Reading substitutions in an antibody against a thioesterase domain-containing protein

The target is a thioesterase domain-containing protein: MTEEIFEAIRRRVAEEPYAEKMGLKLVEVAEGYALVEMRFTEEMENIFGMAHGGAIFSLIDEAFEVASNSHGTVSVALSMSVTYVSSPKKGETLQAEAEEVSRSNRVATYDIRVKTAGGDLIAICQALVYRKRDPLPFI

The starting antibody Fv, with heavy (HC) and light (LC) chains each numbered sequentially, is: VH: QVQLVQSGAEVKKPGASVKVSCKASGYTFTYYFMHWVRQAPGQGLEWMGRIAIESGITKYAPRLQDRVTMTRDTSTSTVYMELSSLRSEDTAVYYCARGGANYIDYWGQGTTVTVSS VL: DVVMTQSPLSLPVTLGQPASISCKSSQSLLYSNVNKYLNWFQQRPGQSPRRLIYEISNRASGVPDRFSGSGSGTDFTLKISRVEAEDVGVYYCMQSFGATWTFGQGTRLEIK

Computed backbone of the complex, before any changes:
């Protein structure tokens, strides 16, 4: 059932240790869609004092994971291509919005965009999953 | 059962604005998107845009982007569509329709908006 | 915008006979030979539209099996194997692939 899937995903993200460590919060899940937010903290700075690409990628990956599994079957990542556009300022809240571009029985493609609350584009990502028939194990 | 109940018919003059409401029931309101589609008399369907209910993030058809605003009130499970600077060409039946990022599955009963001088 | 072009715009049919409606898109709706975002809606006289076919060929819940959808790329078809009186109405195709969603002009099915 569709709503049971969304509730189960919300519960699993809330219990996910990595999401807690990074401060990843699931704001919205719908079929083929997710919005995740994260506050950029000093602990996420790279060697230049800018946003670490890995921190931005973690936010992207969480949104992509939720969106790709929102249909109730297991999806596994095949590829992700990230372009970093700008660096946010420390303390800014970032949102990654993942949208399904296409879906077949076996593959699906997602666009993920990371923006600040003020609307500044931080990063873009195109990602591809392999779709399995197995139901999500935590339903 | 999914129900989308829209506000009643409106008659407006050119240059005015109209705000149509759509009250949802029978499902978890914040788990879906709401789309708006209009149908001018004797004509086909035109997609106007949609709102992601939990976040409030909108996407509008480019031809209407400067005149349309979609909002929601999660406490009343109600979506609103406001169209400003009305013209006679905006005379249509306006539908709310539940769906997601890539689909529409249930439609409201429609709201007739008539724009006449 | 992706333009969706339906033909015919008016389709008189004898009860019990087949009907076929064409929908053509101005650009391909395929992505890597995979899933398609082409949909069909039925609007009976005086009613709201209802979902008929999604993803080109999947019937929505409660839709009789005399309705079938097919096609790929730019060319799509809705077929009714045997038209019944309740099938009177306007049929719309819609693409949900592009940034802006667009409908065909509609095909009015009538019993002659």

Every structure and binding effect here is computed rather than measured.

HC Ala101, in CDR-H3, only grazes target Glu31, Gly32 and Tyr33. Is the HC A101N mutant predicted to be a stronger binder? Yes, far stronger, and it becomes the parent, the design on which further mutants are built. The asparagine packs against target Tyr33 and hydrogen-bonds to the backbone of target Glu100. Its amide probably reaches a partner that a methyl group cannot use.

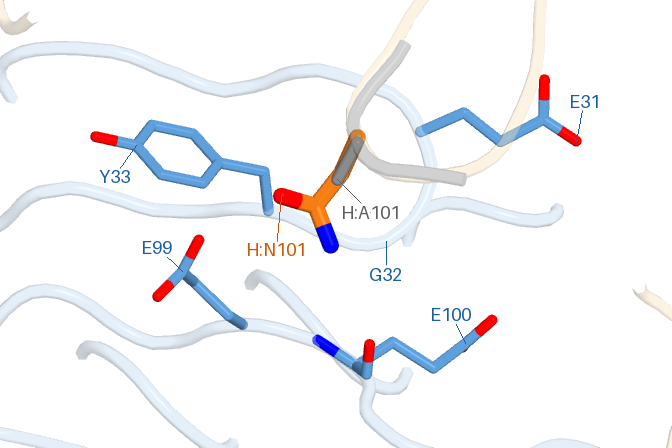
HC A101N beside target Glu31, Tyr33 and Glu100, with the old side chain gray, the new one orange and target residues blue. Throughout, dashed lines are the polar contacts of just the one model drawn; the text counts only contacts that most of the models share.

LC Val34, in CDR-L1, brushes target Arg103 and Ser104. Does LC V34Y gain or lose predicted affinity? Neither, so the parent stays. The tyrosine rests against target Ser104 and their backbones hydrogen-bond, but HC Asn101 and LC Lys36 lose packing, which may cancel the gain.

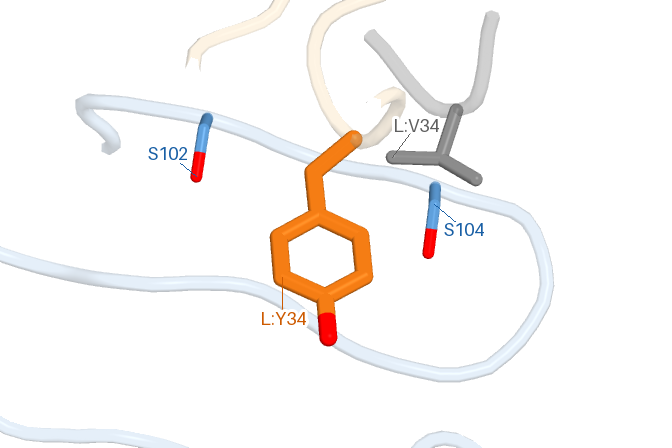
LC V34Y with target Ser102 and Ser104.

HC Phe33, in CDR-H1, lies against target Ala30 and Tyr33. Does HC F33L make a better or a worse binder? Neither; it is predicted to stay comparable and is set aside. Leucine touches the same residues, suggesting that a hydrophobic side chain serves here without being aromatic.

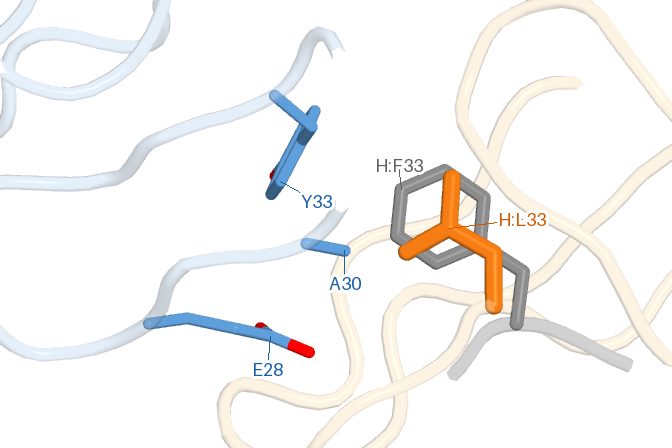
HC F33L with target Glu28, Ala30 and Tyr33.

HC Ala52, in CDR-H2, lightly touches target Glu28 and Tyr33. If HC A52H were built, would it beat the parent? Probably not; it is predicted to fall far short. No reliable pose emerges, so the cause is uncertain, but a ring may not fit where the methyl group sits.

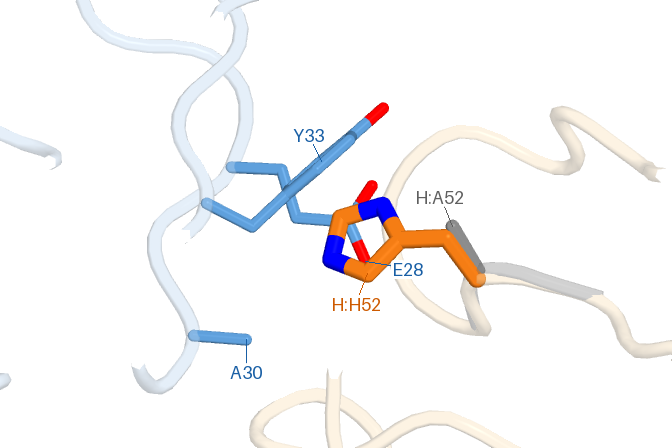
HC A52H overlaid on the parent's pose, with target Glu28, Ala30 and Tyr33.

HC Tyr31 covers Glu3, Phe6 and Glu7 on a target helix, the HC Ile53 backbone bonds to target Glu28, and HC Asn101 engages target Tyr33 and Glu100. If we swap in HC Y31R + I53P + N101D, does the binder hold on any differently? Yes, its predicted hold is far weaker, and the complex cannot be modelled with confidence. Losing a ring, losing a backbone NH to proline and adding an acid near glutamates could each hurt, but this mutant cannot separate them.

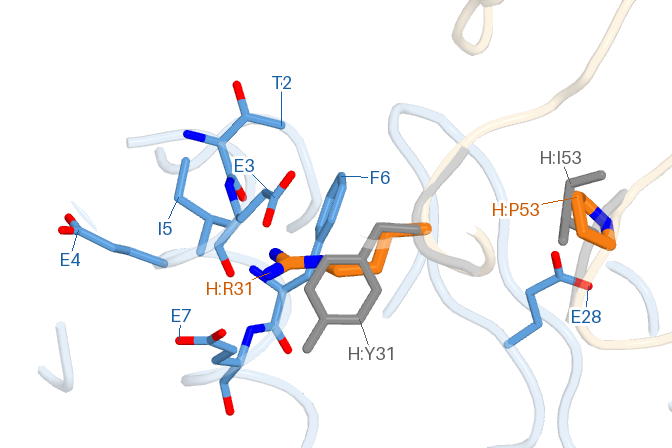
HC Y31R + I53P overlaid on the parent's pose, with target Glu3, Phe6, Glu7 and Glu28.

HC Y31H changes only the tyrosine lying across target Glu3, Phe6 and Glu7. Is this mutant a stronger binder? No, it is predicted to be much weaker. There is no trustworthy pose to inspect, though the smaller, more polar histidine may cover the helix poorly. Arginine could share that shortcoming in the preceding mutant.

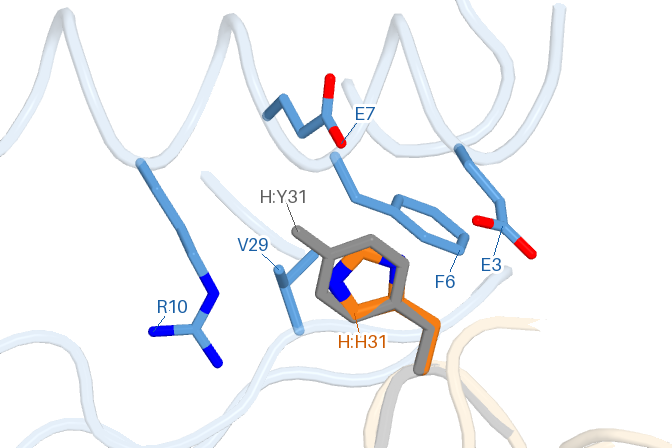
HC Y31H overlaid on the parent's pose, with target Glu3, Phe6 and Glu7.

HC Asn102 hydrogen-bonds to the backbone of target Glu100. Does HC N102D gain or lose affinity? It loses predicted affinity. The aspartate puts a negative charge close to that glutamate, and neighboring HC Asn101 loses its own bond there. Since the shape hardly changes, repulsion and the missing amide donor are the likely causes.

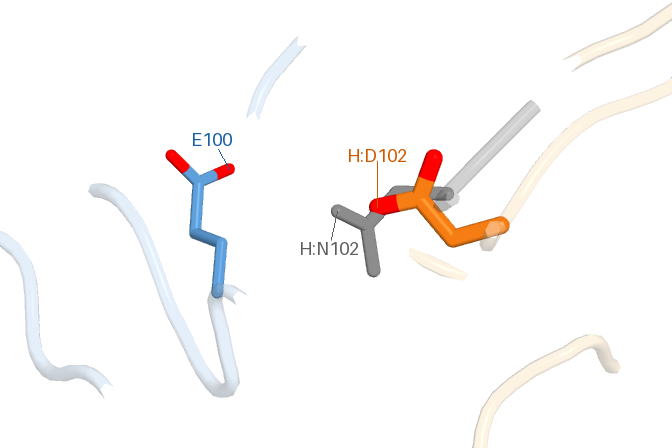
HC N102D with target Glu100.

HC N102G removes that same side chain, which bonds to target Glu100, without adding charge. Does it make a better or a worse binder? A worse one, by prediction. Glycine keeps no lasting contact with the target. Together, the mutants at this position suggest that the hydrogen bond itself matters.

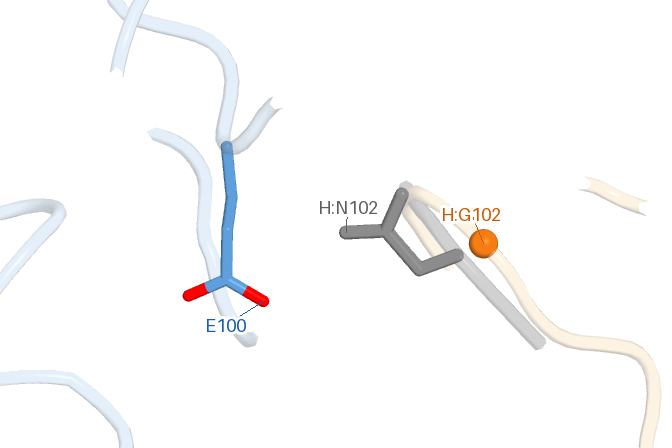
HC N102G with target Glu100.

HC Phe33 touches target Ala30 and Tyr33. LC Tyr37 bonds to target Glu100 and packs against it and Ser102, while LC Ala99 has no stable contact. Would a mutant carrying HC F33L + LC Y37N + LC A99N beat the parent? Most likely, yes; it is predicted to bind better and becomes the new parent.

HC Leu33 keeps the old packing, LC Asn37 only skims target Glu100 and Arg103, and LC Asn99 finds no steady partner. Contacts appear elsewhere, including a salt bridge from HC Arg50 to target Glu97, but they also appear with HC F33L alone, to no benefit. The contacts therefore do not explain the gain, and the credit belongs to the combination.

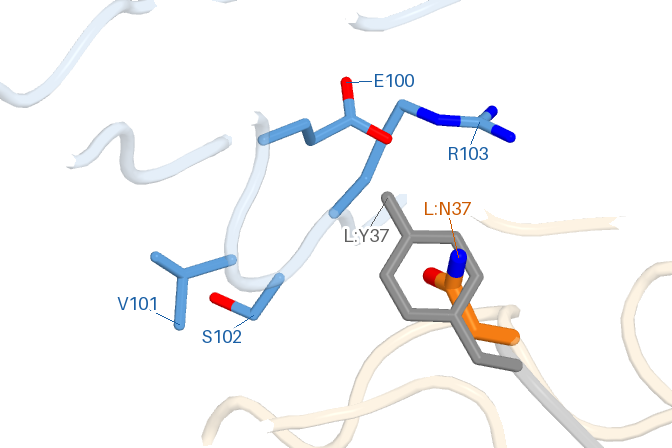
LC Y37N with target Glu100, Val101, Ser102 and Arg103.

HC Tyr32 leans on target Glu3, HC Ser55 hydrogen-bonds to target Glu28, and LC Phe97 rests on target Ser102. With HC Y32D + HC S55R + LC F97V swapped in, does the binder hold on any differently? Yes, it is predicted to lose much of its hold, and no dependable pose results. An acid beside a glutamate, a bulky replacement for serine and reduced packing are all plausible causes, none tested alone.

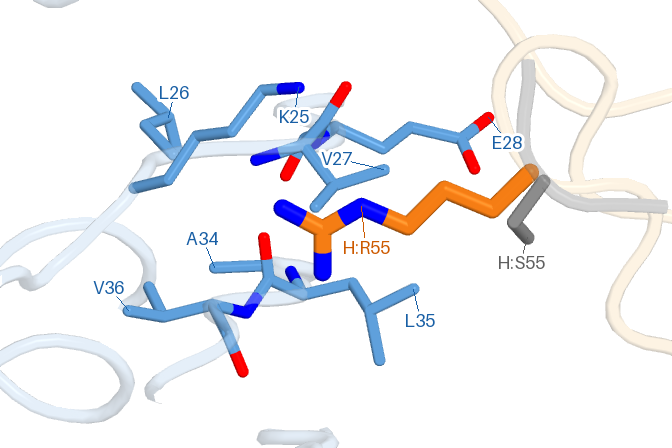
HC S55R overlaid on the parent's pose, with target Val27, Glu28 and Leu35.

HC Arg50, in CDR-H2, forms salt bridges with Glu97 and Glu99 on a target strand. Is HC R50K a stronger binder? Yes, it is predicted to be stronger, and it is carried forward as the parent. The lysine keeps the bridge to target Glu99, while HC Lys59 picks up target Glu97 and LC Asn99 bonds to target Glu99. The smaller charged group may let its neighbors share these acids more comfortably.

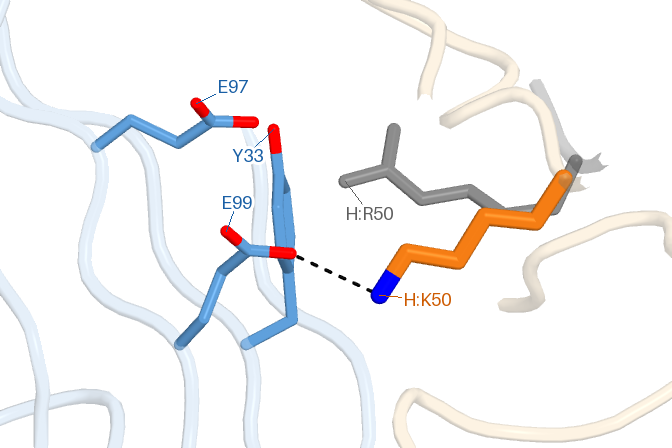
HC R50K with target Tyr33, Glu97 and Glu99.

HC Gly100 makes only glancing contact with Glu31 in a target loop. If HC G100T were built, would it outdo the parent? Probably not; its computed binding falls far short. Threonine packs against target Glu31, but HC Tyr32 and HC Leu33 lose packing, and the bond from HC Asn102 shifts from the backbone of target Glu100 to its side chain. Glycine's small size or flexibility may be needed to seat CDR-H3.

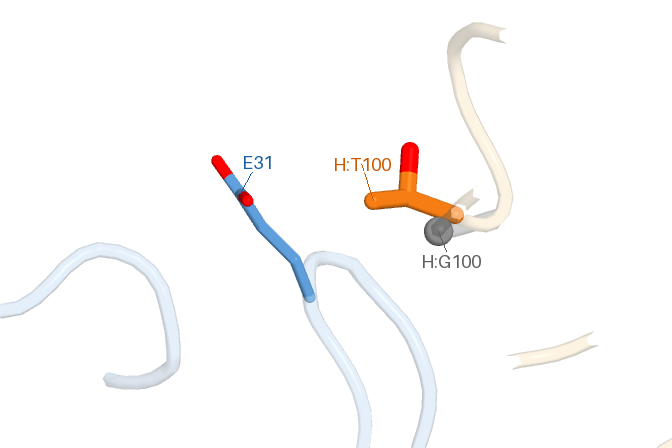
HC G100T with target Glu31.

HC Tyr103 both packs against and hydrogen-bonds to target Glu31. Does HC Y103N gain or lose affinity? Neither; predicted affinity is about unchanged, and the parent keeps its tyrosine. Asparagine preserves the hydrogen bond without the packing, so the ring seems to add little.

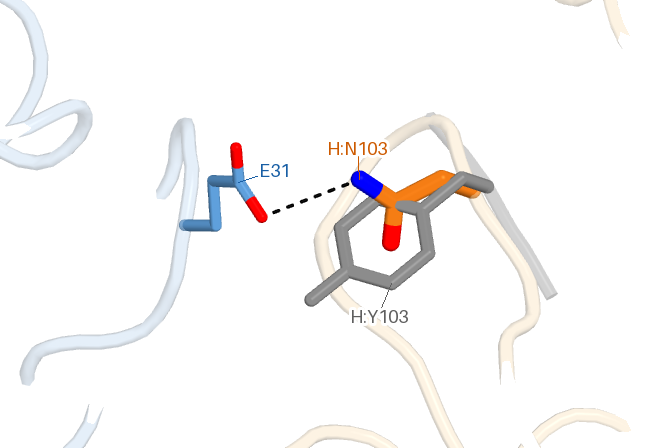
HC Y103N with target Glu31.

HC Asn101 now bonds to the backbones of target Glu31 and Glu100 and packs against target Gly32, Tyr33 and Glu99. LC Lys36 engages the target from Arg103 to Asn105, and LC Asn37 grazes the surface nearby. Does HC N101A + LC K36A + LC N37F make a better or a worse binder? A far worse one, the prediction says. Both alanines lose the hydrogen bonds of the residues they replace, although LC Phe37 packs along target Glu100 to Arg103. Undoing HC A101N probably contributes, given its large effect alone, but the share of each LC substitution is unknown.

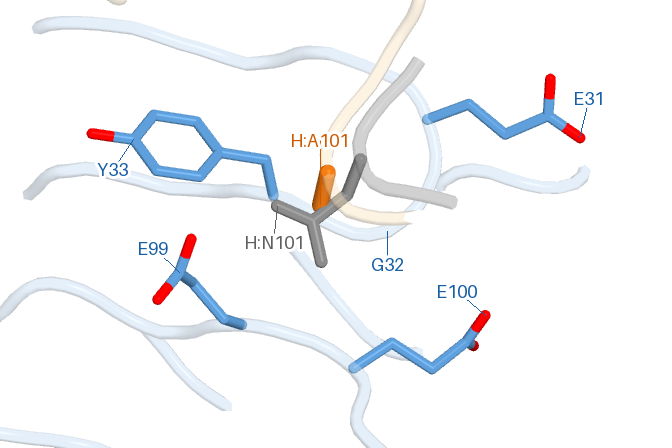
HC N101A with target Glu31, Tyr33 and Glu100.

HC N101P replaces only that asparagine, the link between target Glu31 and Glu100. Does the binder hold on any differently? Yes, its modelled hold weakens. Proline packs against target Gly32, Tyr33, Glu99 and Glu100 but makes neither hydrogen bond. As with alanine, packing seems unable to stand in for the polar contacts.

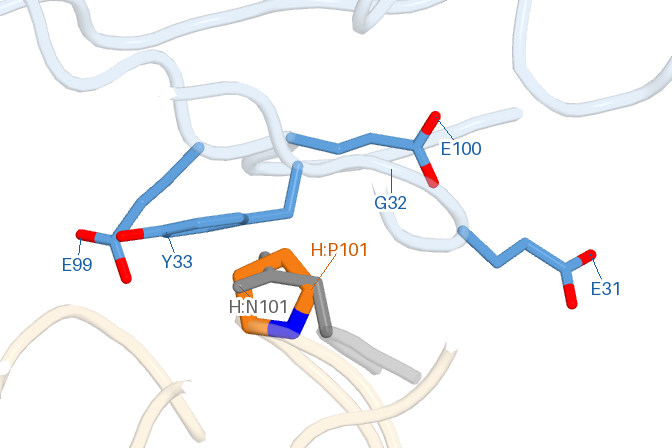
HC N101P with target Glu31, Gly32, Tyr33, Glu99 and Glu100.

The best design overall carries HC F33L + R50K + A101N and LC Y37N + A99N, and is predicted to bind far better than the start: VH: QVQLVQSGAEVKKPGASVKVSCKASGYTFTYYLMHWVRQAPGQGLEWMGKIAIESGITKYAPRLQDRVTMTRDTSTSTVYMELSSLRSEDTAVYYCARGGNNYIDYWGQGTTVTVSS VL: DVVMTQSPLSLPVTLGQPASISCKSSQSLLYSNVNKNLNWFQQRPGQSPRRLIYEISNRASGVPDRFSGSGSGTDFTLKISRVEAEDVGVYYCMQSFGNTWTFGQGTRLEIK

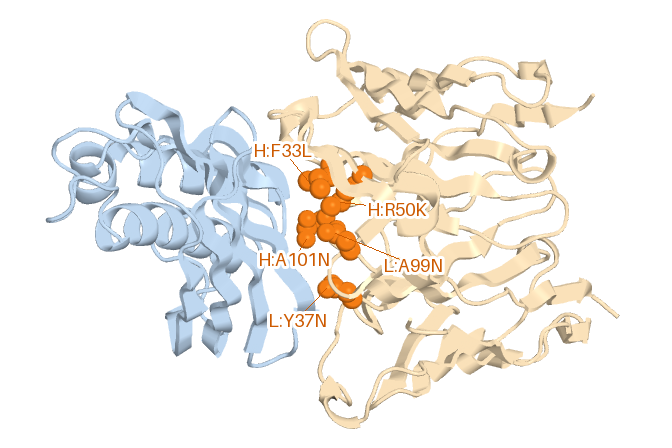
The final complex, with the target pale blue, the binder pale orange and side chains that differ from the start as orange spheres.

Against this acidic site, the predictions favor neutral amides at HC 101 and 102, both bonding to the backbone of target Glu100, with glycine before them at HC 100. They favor tyrosine at HC 31 across the target helix, a small residue at HC 52, and lysine over arginine at HC 50, working with HC Lys59 at target Glu97 and Glu99. The best model also holds target Glu28 through HC 53 to 55, and target Arg103 to Asn105 through LC Lys36, though none of these positions is tested alone.

There is more freedom at HC 33 (leucine or phenylalanine), HC 103 (tyrosine or asparagine) and LC 34 (valine or tyrosine). The predictions argue against an acid beside target Glu100, added bulk at HC 52 or 100, and trading the hydrogen bonds of CDR-H3 for packing alone.